Reading a nanobody interface with a DUF2087 protein

Our target is a DUF2087 domain-containing protein from the Terrabacteria group. The site combines its N-terminal tail with several helices and nearby loops, where aromatic side chains lie among acidic ones.

The target sequence is: MFDITQEEINAIVETIVISKDPLVFSMIPAREKKKYIILCMIIHYFEKDKKYSEKEVNEILKPMFEDFVMMRRYLVDYNFLDRTTDGKAYWLVANLEEYKQFDIRNL

The starting binder is a nanobody of 116 residues: QLQLVESGGGLVQAGGSMRLSCAASGSLRRRMMGWHRQAPGKQRELVAAILSMIDFSDDSVKGRFTISRDNTKNTVYLQMNSLKVEDTAVYYCARLSGIYGDADYWGQGTQVTVSS

Co-folded model of the target and the binder:
């Protein structure tokens, strides 16, 4: 596991997470590892084997951060979500069972 | 459909070095990629993974194996140093869908045999 420690996860929670339920972030980090940790937390709001419209994805992300379009782009870029080329359907690619330590509602 | 083709395997003497290559038919930019191996009589296991500029190596190969990528060539590498007989396995390139090694695309594998 990419040397992501529980201490690093806890630091993100204490410094960037404003609320755990609903999940709300104060910022999206520029540093790659911290950004990845944030994205790993977000994916738990998506269901396996479900197709989402772009609007539905936006409604999931909108409470979390003002620039939810940027967040949506990162989720696709990092292969957590995939989408059709026309952007009409999105779905979870990430295996949620492998990211359980990032499910913030259990922290 | 992504295709992954491994190369660079073969026979090597213990203590030696070998570099495996994995050529992709499409862009690997920002994709999480990994190498797995399957030794005789054992389950396939994740050996190393890379995401952008961060990487992971299993404890059994830490310090000896290094994963890297060249996005301009859509290629992932596994540099294997100080090889041991226990490293003998079929090595598979994969695009990962999980941080512990689940994958949605696999290569066909390349045999690495380490002789004493």
């Amino acid at each position: 596991m990419f040397d992501i420690t529980q201490e690093e996860i806890n630091a993100i929670v204490e410094t960037i997470v404003i609320s755990k339920d609903p999940l709300v972030f104060s910022m999206i980090p520029a540093r790659e590892k911290k950004k990845y940790i944030i994205l790993c937390m977000i994916i738990h709001y998506f269901e396996k084997d479900k197709k989402y419209s772009e609007k539905e994805v936006n409604e999931i992300l909108k409470p979390m951060f003002e620039d939810f379009v940027m967040m949506r782009r990162y989720l696709v870029d990092y292969n957590f979500l995939d989408r059709t080329t026309d952007g009409k359907a999105y779905w979870l690619v990430a295996n949620l069972e492998e990211y359980k330590q990032f499910d913030i509602r259990n922290l | 459909q992504l295709q992954l083709v491994e190369s660079g395997g073969g026979l090597v003497q213990a203590g030696g070095s070998m570099r495996l290559s994995c050529a992709a038919s499409g862009s690997l930019r920002r994709r999480m990629m990994g190498w797995h191996r399957q030794a005789p009589g054992k389950q396939r296991e994740l050996v190393a993974a890379i995401l952008s500029m961060i990487d992971f190596s299993d404890d059994s190969v830490k310090g000896r194996f290094t994963i890297s990528r060249d996005n301009t060539k859509n290629t992932v590498y596994l540099q294997m140093n100080s090889l041991k007989v226990e490293d003998t396995a079929v090595y598979y390139c994969a695009r990962l869908s999980g941080i512990y090694g689940d994958a949605d695309y696999w290569g066909q594998g390349t045999q690495v045999t380490v002789s004493s």

All the structures here are computed, so read every effect on binding as a prediction rather than a measurement. Numbering runs sequentially along each chain and follows no antibody scheme.

At the start, R30 in the binder's CDR1 forms a salt bridge with target D77. In CDR2, L51 rests among target F2, Y36 and Y78. In CDR3, I99 nestles against target M1, F2, Y36, E98, Y99 and F102, while the loop's backbone hydrogen-bonds to target E98 and Y99. Each design adds swaps to the best binder so far, which we call the incumbent.

Imagine a binder that differs from the start only by I50V+G101F. How would its affinity compare? It is predicted to be lower. Binder I50 only grazes target F2, whereas G101 makes a backbone hydrogen bond to target E98. A bulky ring may disturb a turn that glycine allows, but the variant has no reliable pose in which to check.

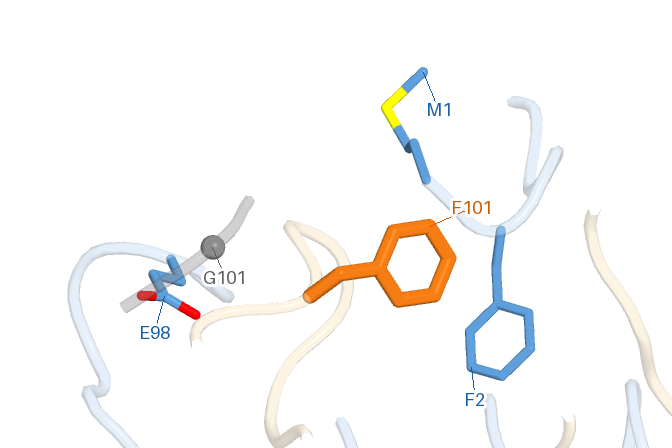
G101F is shown with the old residue in gray, the new one in orange, and target M1, F2 and E98 in blue. Throughout, dashed lines are the polar contacts of just the one model drawn; the description keeps to bonds found in a majority of the models.

Does R30P+S97G+Y100M gain or lose affinity? It loses predicted affinity, and its placement is uncertain. Proline cannot keep the salt bridge to target D77, methionine lacks tyrosine's hydroxyl for bonding to target Q101, and glycine may loosen the backbone that pairs with target N95.

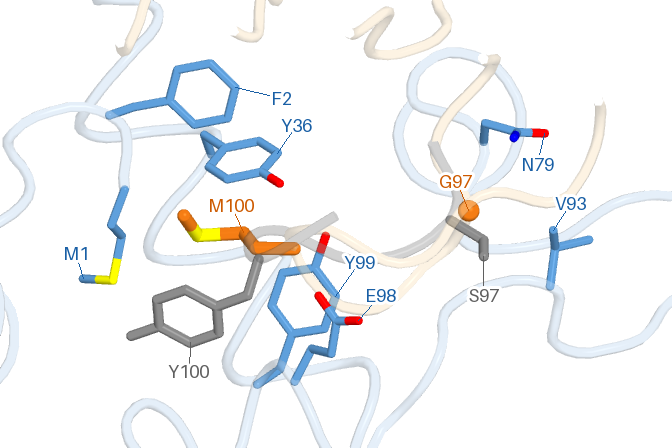
Y100M and S97G are laid onto the earlier pose near target M1, V93, E98 and Y99.

True or false: R31E+Y100F binds less tightly than the incumbent? True, by prediction. Binder R31 hydrogen-bonds to target N79, and binder Y100 to target Q101. No dependable pose emerges, but reversing the first residue's charge and removing the second's hydroxyl could cost both bonds.

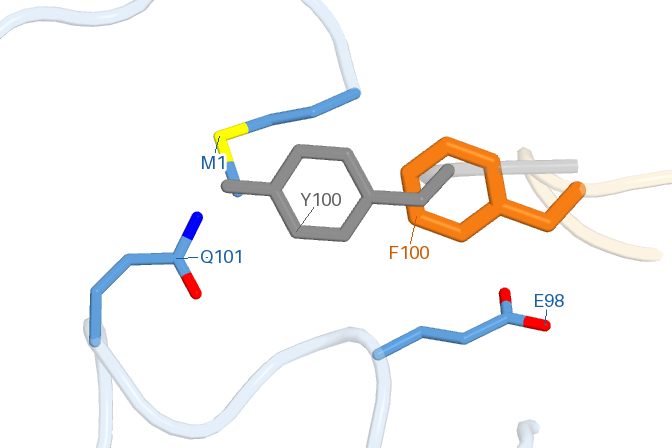
Y100F appears beside target M1, E98 and Q101.

Were the binder to carry A49I+D102R+D104Q, how would it fare? Likely worse, with no settled pose. Binder D102 sits near the like charge of target E98, so arginine sounds attractive, yet the aspartate also hydrogen-bonds to target N95. Isoleucine may also crowd target F2, which binder A49 already touches. Binder D104 has little contact to lose.

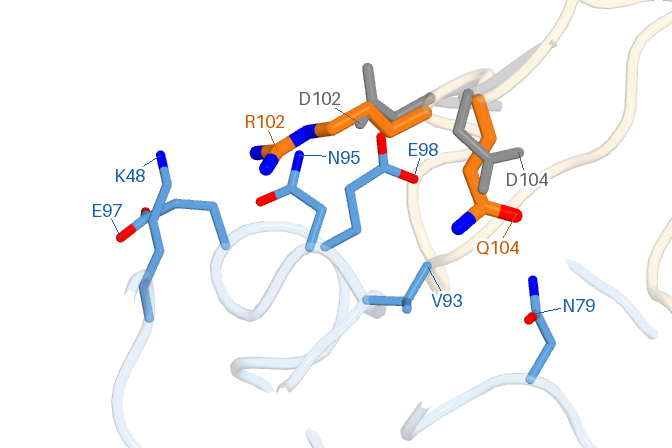
D102R and D104Q are overlaid on the earlier pose near target V93, N95 and E98.

Rank M32L+G98I+Y100H against the incumbent: which binds more strongly? The incumbent is predicted to. Binder M32 leans on target F2, G98 skims target E98 and Y99, and Y100 lies against target M1 and E98. Isoleucine may not fit where glycine sits, though without a trustworthy pose we cannot assign blame.

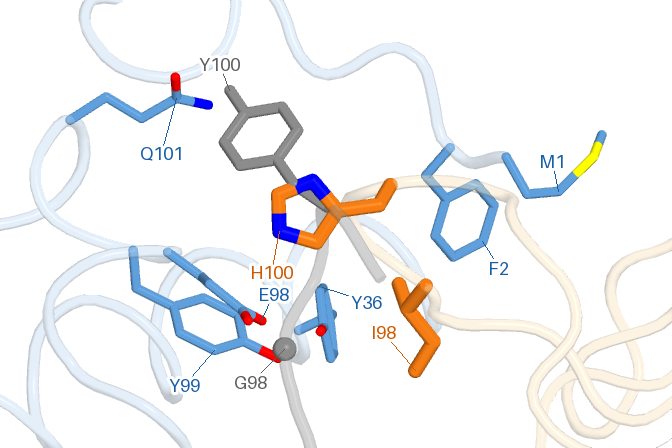
Y100H and G98I are shown with target M1, E98, Y99 and Q101.

If L51Q+R95D were made, would it lose grip? Yes, its grip is expected to loosen, and the model cannot place it firmly. One swap puts a polar amide among the aromatic rings of target F2, Y36 and Y78. The other reverses a charge at the base of CDR3, which hardly reaches target N79 but may support the loop.

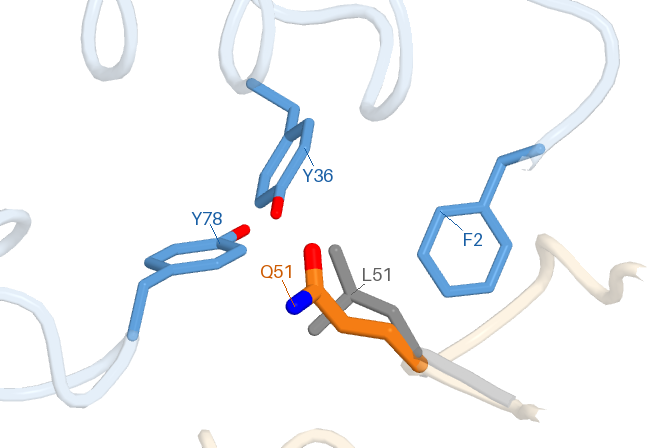
L51Q is laid onto the earlier pose among target F2, Y36 and Y78.

Picture F56M+I99L+G101A. How would its affinity compare? It comes out lower in the computation, with no clear pose. These swaps look mild, but they alter the ring against target M1 and F2, the branching of the well-surrounded I99, and the glycine bonded to target E98. Exact shape may matter here.

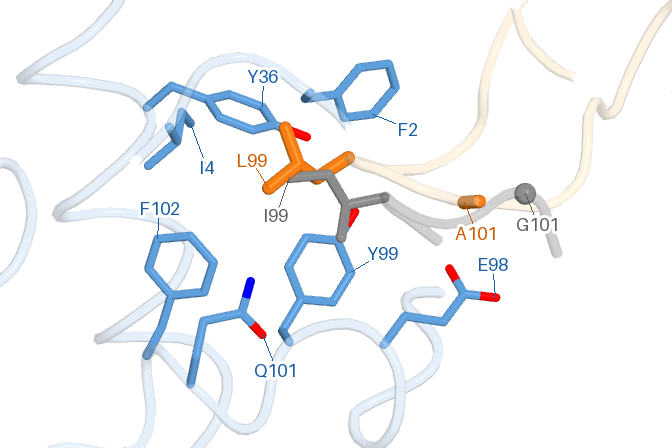
I99L and G101A appear with target F2, Y36, E98, Y99 and F102.

Is affinity gained or lost with L51V+I99L+G101K? The prediction is a loss. Valine may fall short of the target aromatics that L51 reaches, while the other swaps again change the stretch that holds target E98. An opposite charge on lysine brings no evident rescue, and the pose is unresolved.

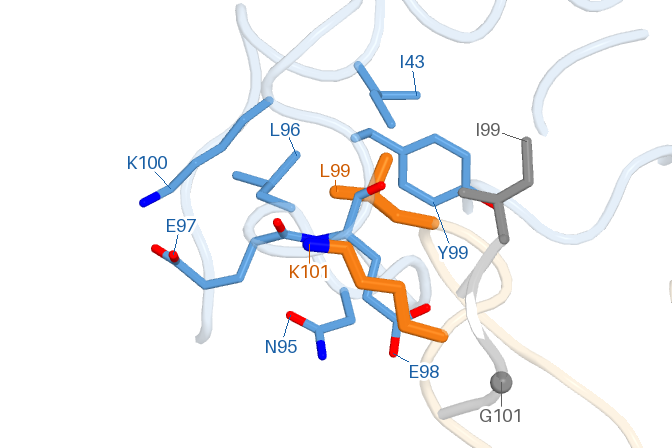
I99L and G101K are overlaid on the earlier pose beside target N95, E97, E98 and Y99.

True or false: R31P+F56I+I99G weakens binding? True, according to the model, which finds no convincing pose. Glycine removes the side chain nestled against target Y99 and F102, proline gives up the arginine bonded to target N79, and isoleucine replaces the ring on target M1 and F2. Any of these could contribute.

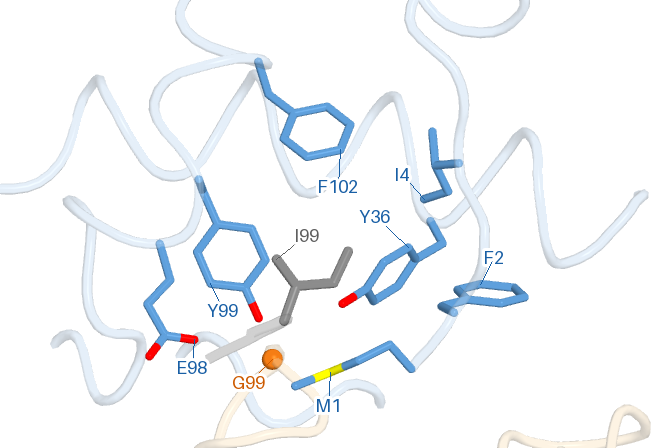
I99G is shown among target M1, F2, Y36, Y99 and F102.

How would the binder fare with I99T+Y100P? Likely worse. Both original residues make backbone hydrogen bonds to target E98. Proline has no backbone NH and restricts the loop, while threonine offers less nonpolar surface than isoleucine. These remain inferences, since the variant's position is unclear.

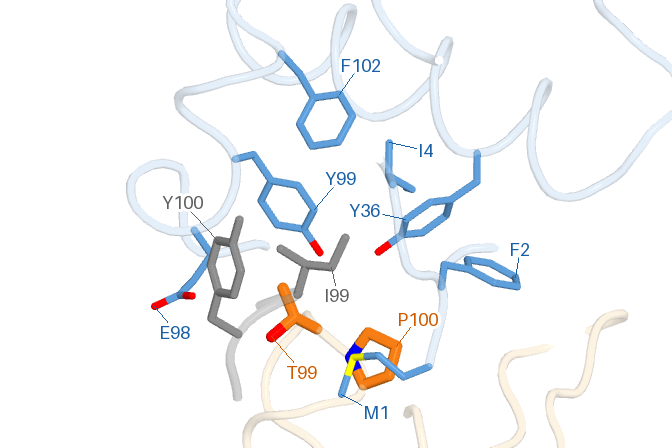
I99T and Y100P appear near target M1, E98, Y99 and F102.

Which ranks as the stronger binder, L51Y+Y100K+D102R or the incumbent? The prediction favors the incumbent, still our starting design. Tyrosine may crowd the target aromatics around binder position 51, and the new positive residues displace hydrogen-bond partners of target Q101 and N95. No secure pose shows them gaining anything from target E98.

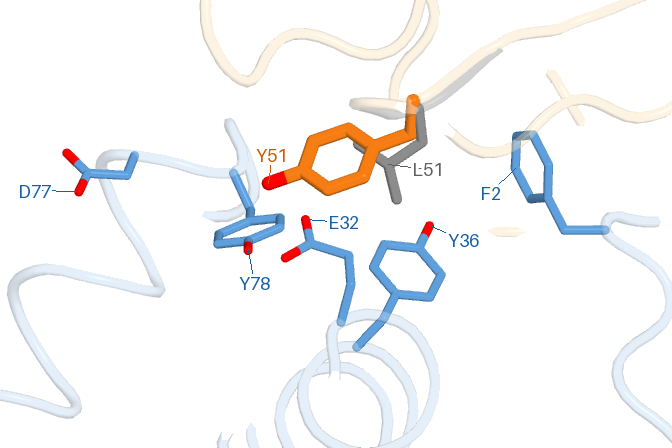
L51Y is laid onto the earlier pose near target F2, Y36 and Y78.

Would L51Q+D55F+S97I lose grip on the target? No, its predicted grip tightens greatly, and it becomes the incumbent. Binder Q51 keeps leucine's contacts with target F2, Y36 and Y78 and adds hydrogen bonds to Y36 and the backbone of Y78. Binder I97 keeps the backbone bond to target N95 and now rests on target V93, while F55, like the aspartate before it, only brushes target F2.

Elsewhere, binder R29 gains a salt bridge to target D77, R30 reaches target Y78 and I54 meets target Y36, although R31 loses its bond to target N79. Glutamine plausibly suits this spot because its amide finds partners. Yet the same swap lost alongside R95D, so context appears to matter, and no single swap earns the credit.

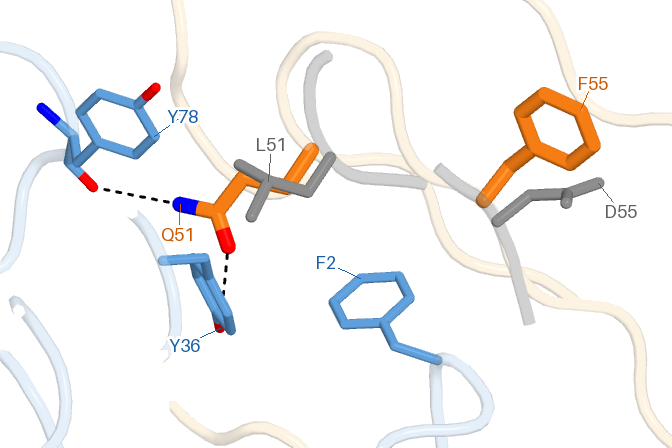
L51Q and D55F are shown with target F2, Y36 and Y78.

Imagine adding F55H+G101P to this incumbent. How would affinity compare? It is predicted to be far lower, with no reliable pose. Binder F55 has little direct contact, so suspicion falls on proline, which may break the backbone bond from position 101 to target E98.

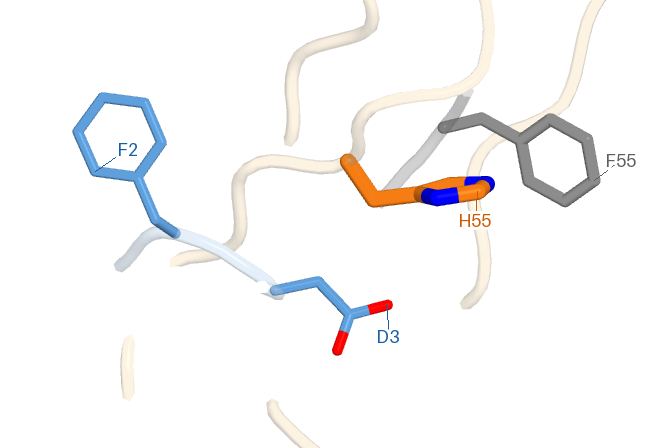
F55H appears beside target F2 and D3.

Does R30T+F55E+L96M gain or lose affinity? It loses affinity in the model. Binder T30 still touches target Y78 and bonds to the backbone of target D77, but arginine's salt bridge is gone, a plausible cause. Binder E55 and M96 scarcely meet the target. New contacts from binder I54 to target E32 and from binder K62 to target D3 apparently do not compensate.

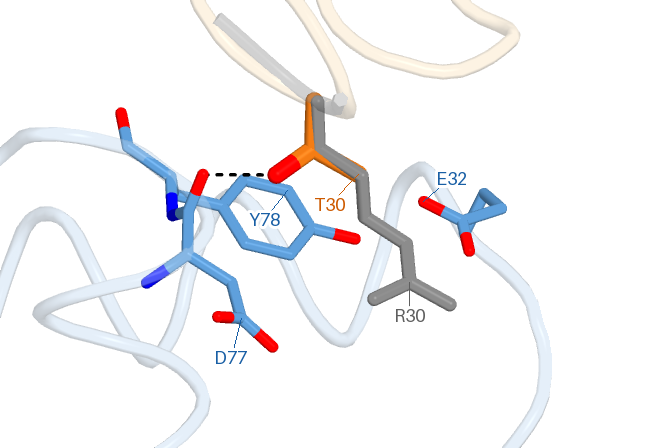
R30T is shown with target E32, D77 and Y78.

True or false: R29F+F55Y+G98W binds less tightly than the incumbent? True, and the predicted drop is large. Phenylalanine cannot keep R29's salt bridge to target D77, and tryptophan may be too big beside target E98 and Y99. Binder position 55 is peripheral, but with the pose in doubt we cannot clear any swap.

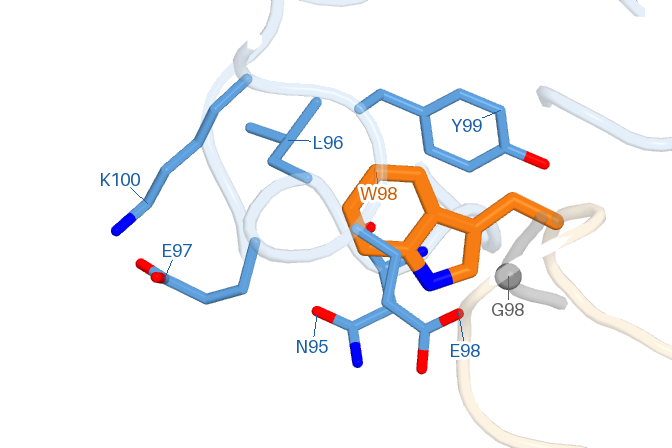
G98W is overlaid on the earlier pose near target N95, E98 and Y99.

Were the binder to carry I97S+Y100H, how would it fare? Likely better, and it takes over as incumbent. Binder H100 stays against target E98 and keeps the backbone bond, but gives up target M1 and Q101. The restored S97 has no steady contact, binder I99 leaves target F2, and G101 loses its bond to target E98.

Those losses do not explain a gain, so perhaps the binder settles better elsewhere. Its R30 now reaches target Y74, its I54 meets target E32, and its S52 trades a hydrogen bond with target E32 for one with Y78. Histidine also appeared in an earlier losing design, so we cannot credit it alone.

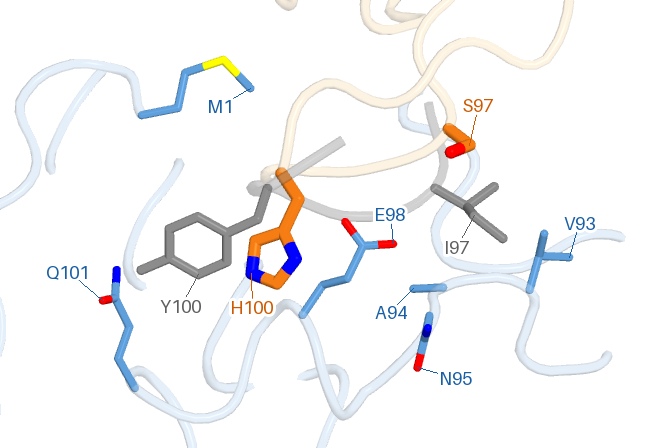
Y100H and I97S appear with target M1, V93, N95, E98 and Q101.

Set M53N+F55L+I99E against the incumbent: which binds more strongly? The incumbent does, by a wide predicted margin, and the variant finds no firm pose. Glutamate puts a charge where isoleucine meets target M1, Y99 and F102, close to the negative E98, which is probably costly. Asparagine may also lose M53's contact with target E32, while F55 has little contact to surrender.

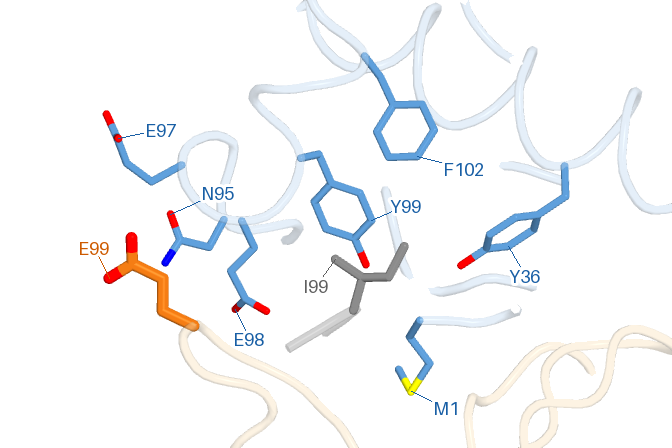
I99E is laid onto the earlier pose among target M1, E98, Y99 and F102.

If I54G+H100Y were made, would its grip loosen? Yes, it is expected to loosen greatly. Binder I54 spans target F2, E32, K33 and Y36, whereas glycine merely grazes F2. The hydrogen bond from binder Q51 to target Y36 also disappears, as does the backbone bond from binder R30 to target D77. Tyrosine regains its bond to target Q101 and served in earlier incumbents, so the missing isoleucine is the likelier cause.

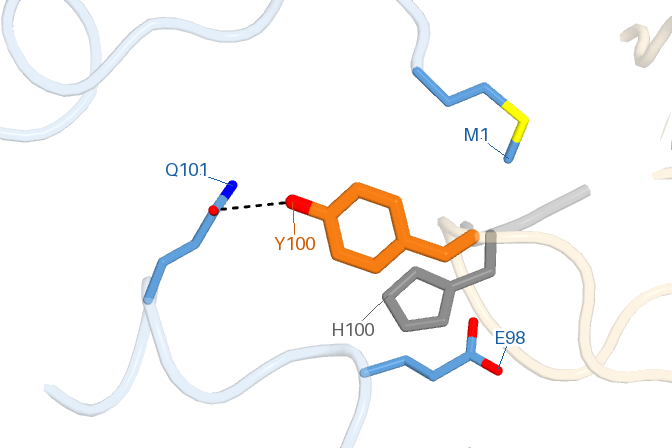
H100Y is shown beside target M1, E98 and Q101.

The best design overall thus carries L51Q+D55F+Y100H relative to the start. It is predicted to bind far better, with moderate confidence in its modelled interface.

Its sequence is: QLQLVESGGGLVQAGGSMRLSCAASGSLRRRMMGWHRQAPGKQRELVAAIQSMIFFSDDSVKGRFTISRDNTKNTVYLQMNSLKVEDTAVYYCARLSGIHGDADYWGQGTQVTVSS

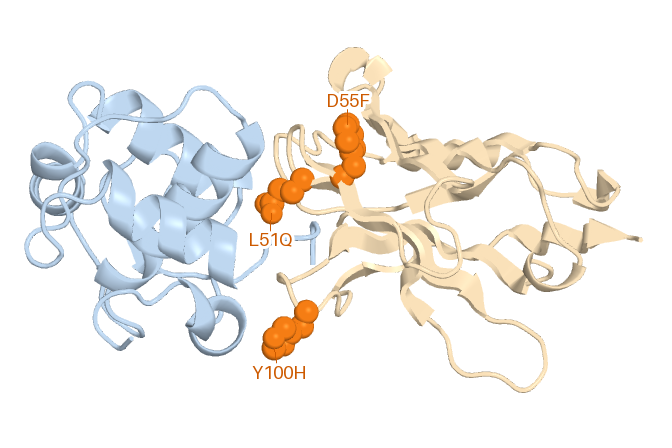
The final complex shows the target in pale blue and the binder in pale orange, with L51Q, D55F and Y100H as orange spheres.

What, then, does this target want from a binder? The predictions favor arginines at binder positions 29 and 30 to pair with target D77. Around target F2, Y36 and Y78, they favor a CDR2 that combines packing with hydrogen bonds, through glutamine at 51, serine at 52 and a substantial nonpolar side chain at 54. Binder M32, A49 and F56 cover target M1 and F2, and framework K62 pairs with target D3. In CDR3, they favor isoleucine at 99 against target Y99 and F102, with a backbone able to bond to target E98. Binder H100 and F55 belong to the best combination, though their separate value is unknown.

The predictions disfavor designs that remove those arginines, strip the side chain from binder position 54, replace I99 or the glycines at 98 and 101, or put proline into the contact loops. Adding positive charge to CDR3 near target E98 brings no predicted gain either. Since every design changes several residues at once, these preferences describe combinations more securely than single swaps.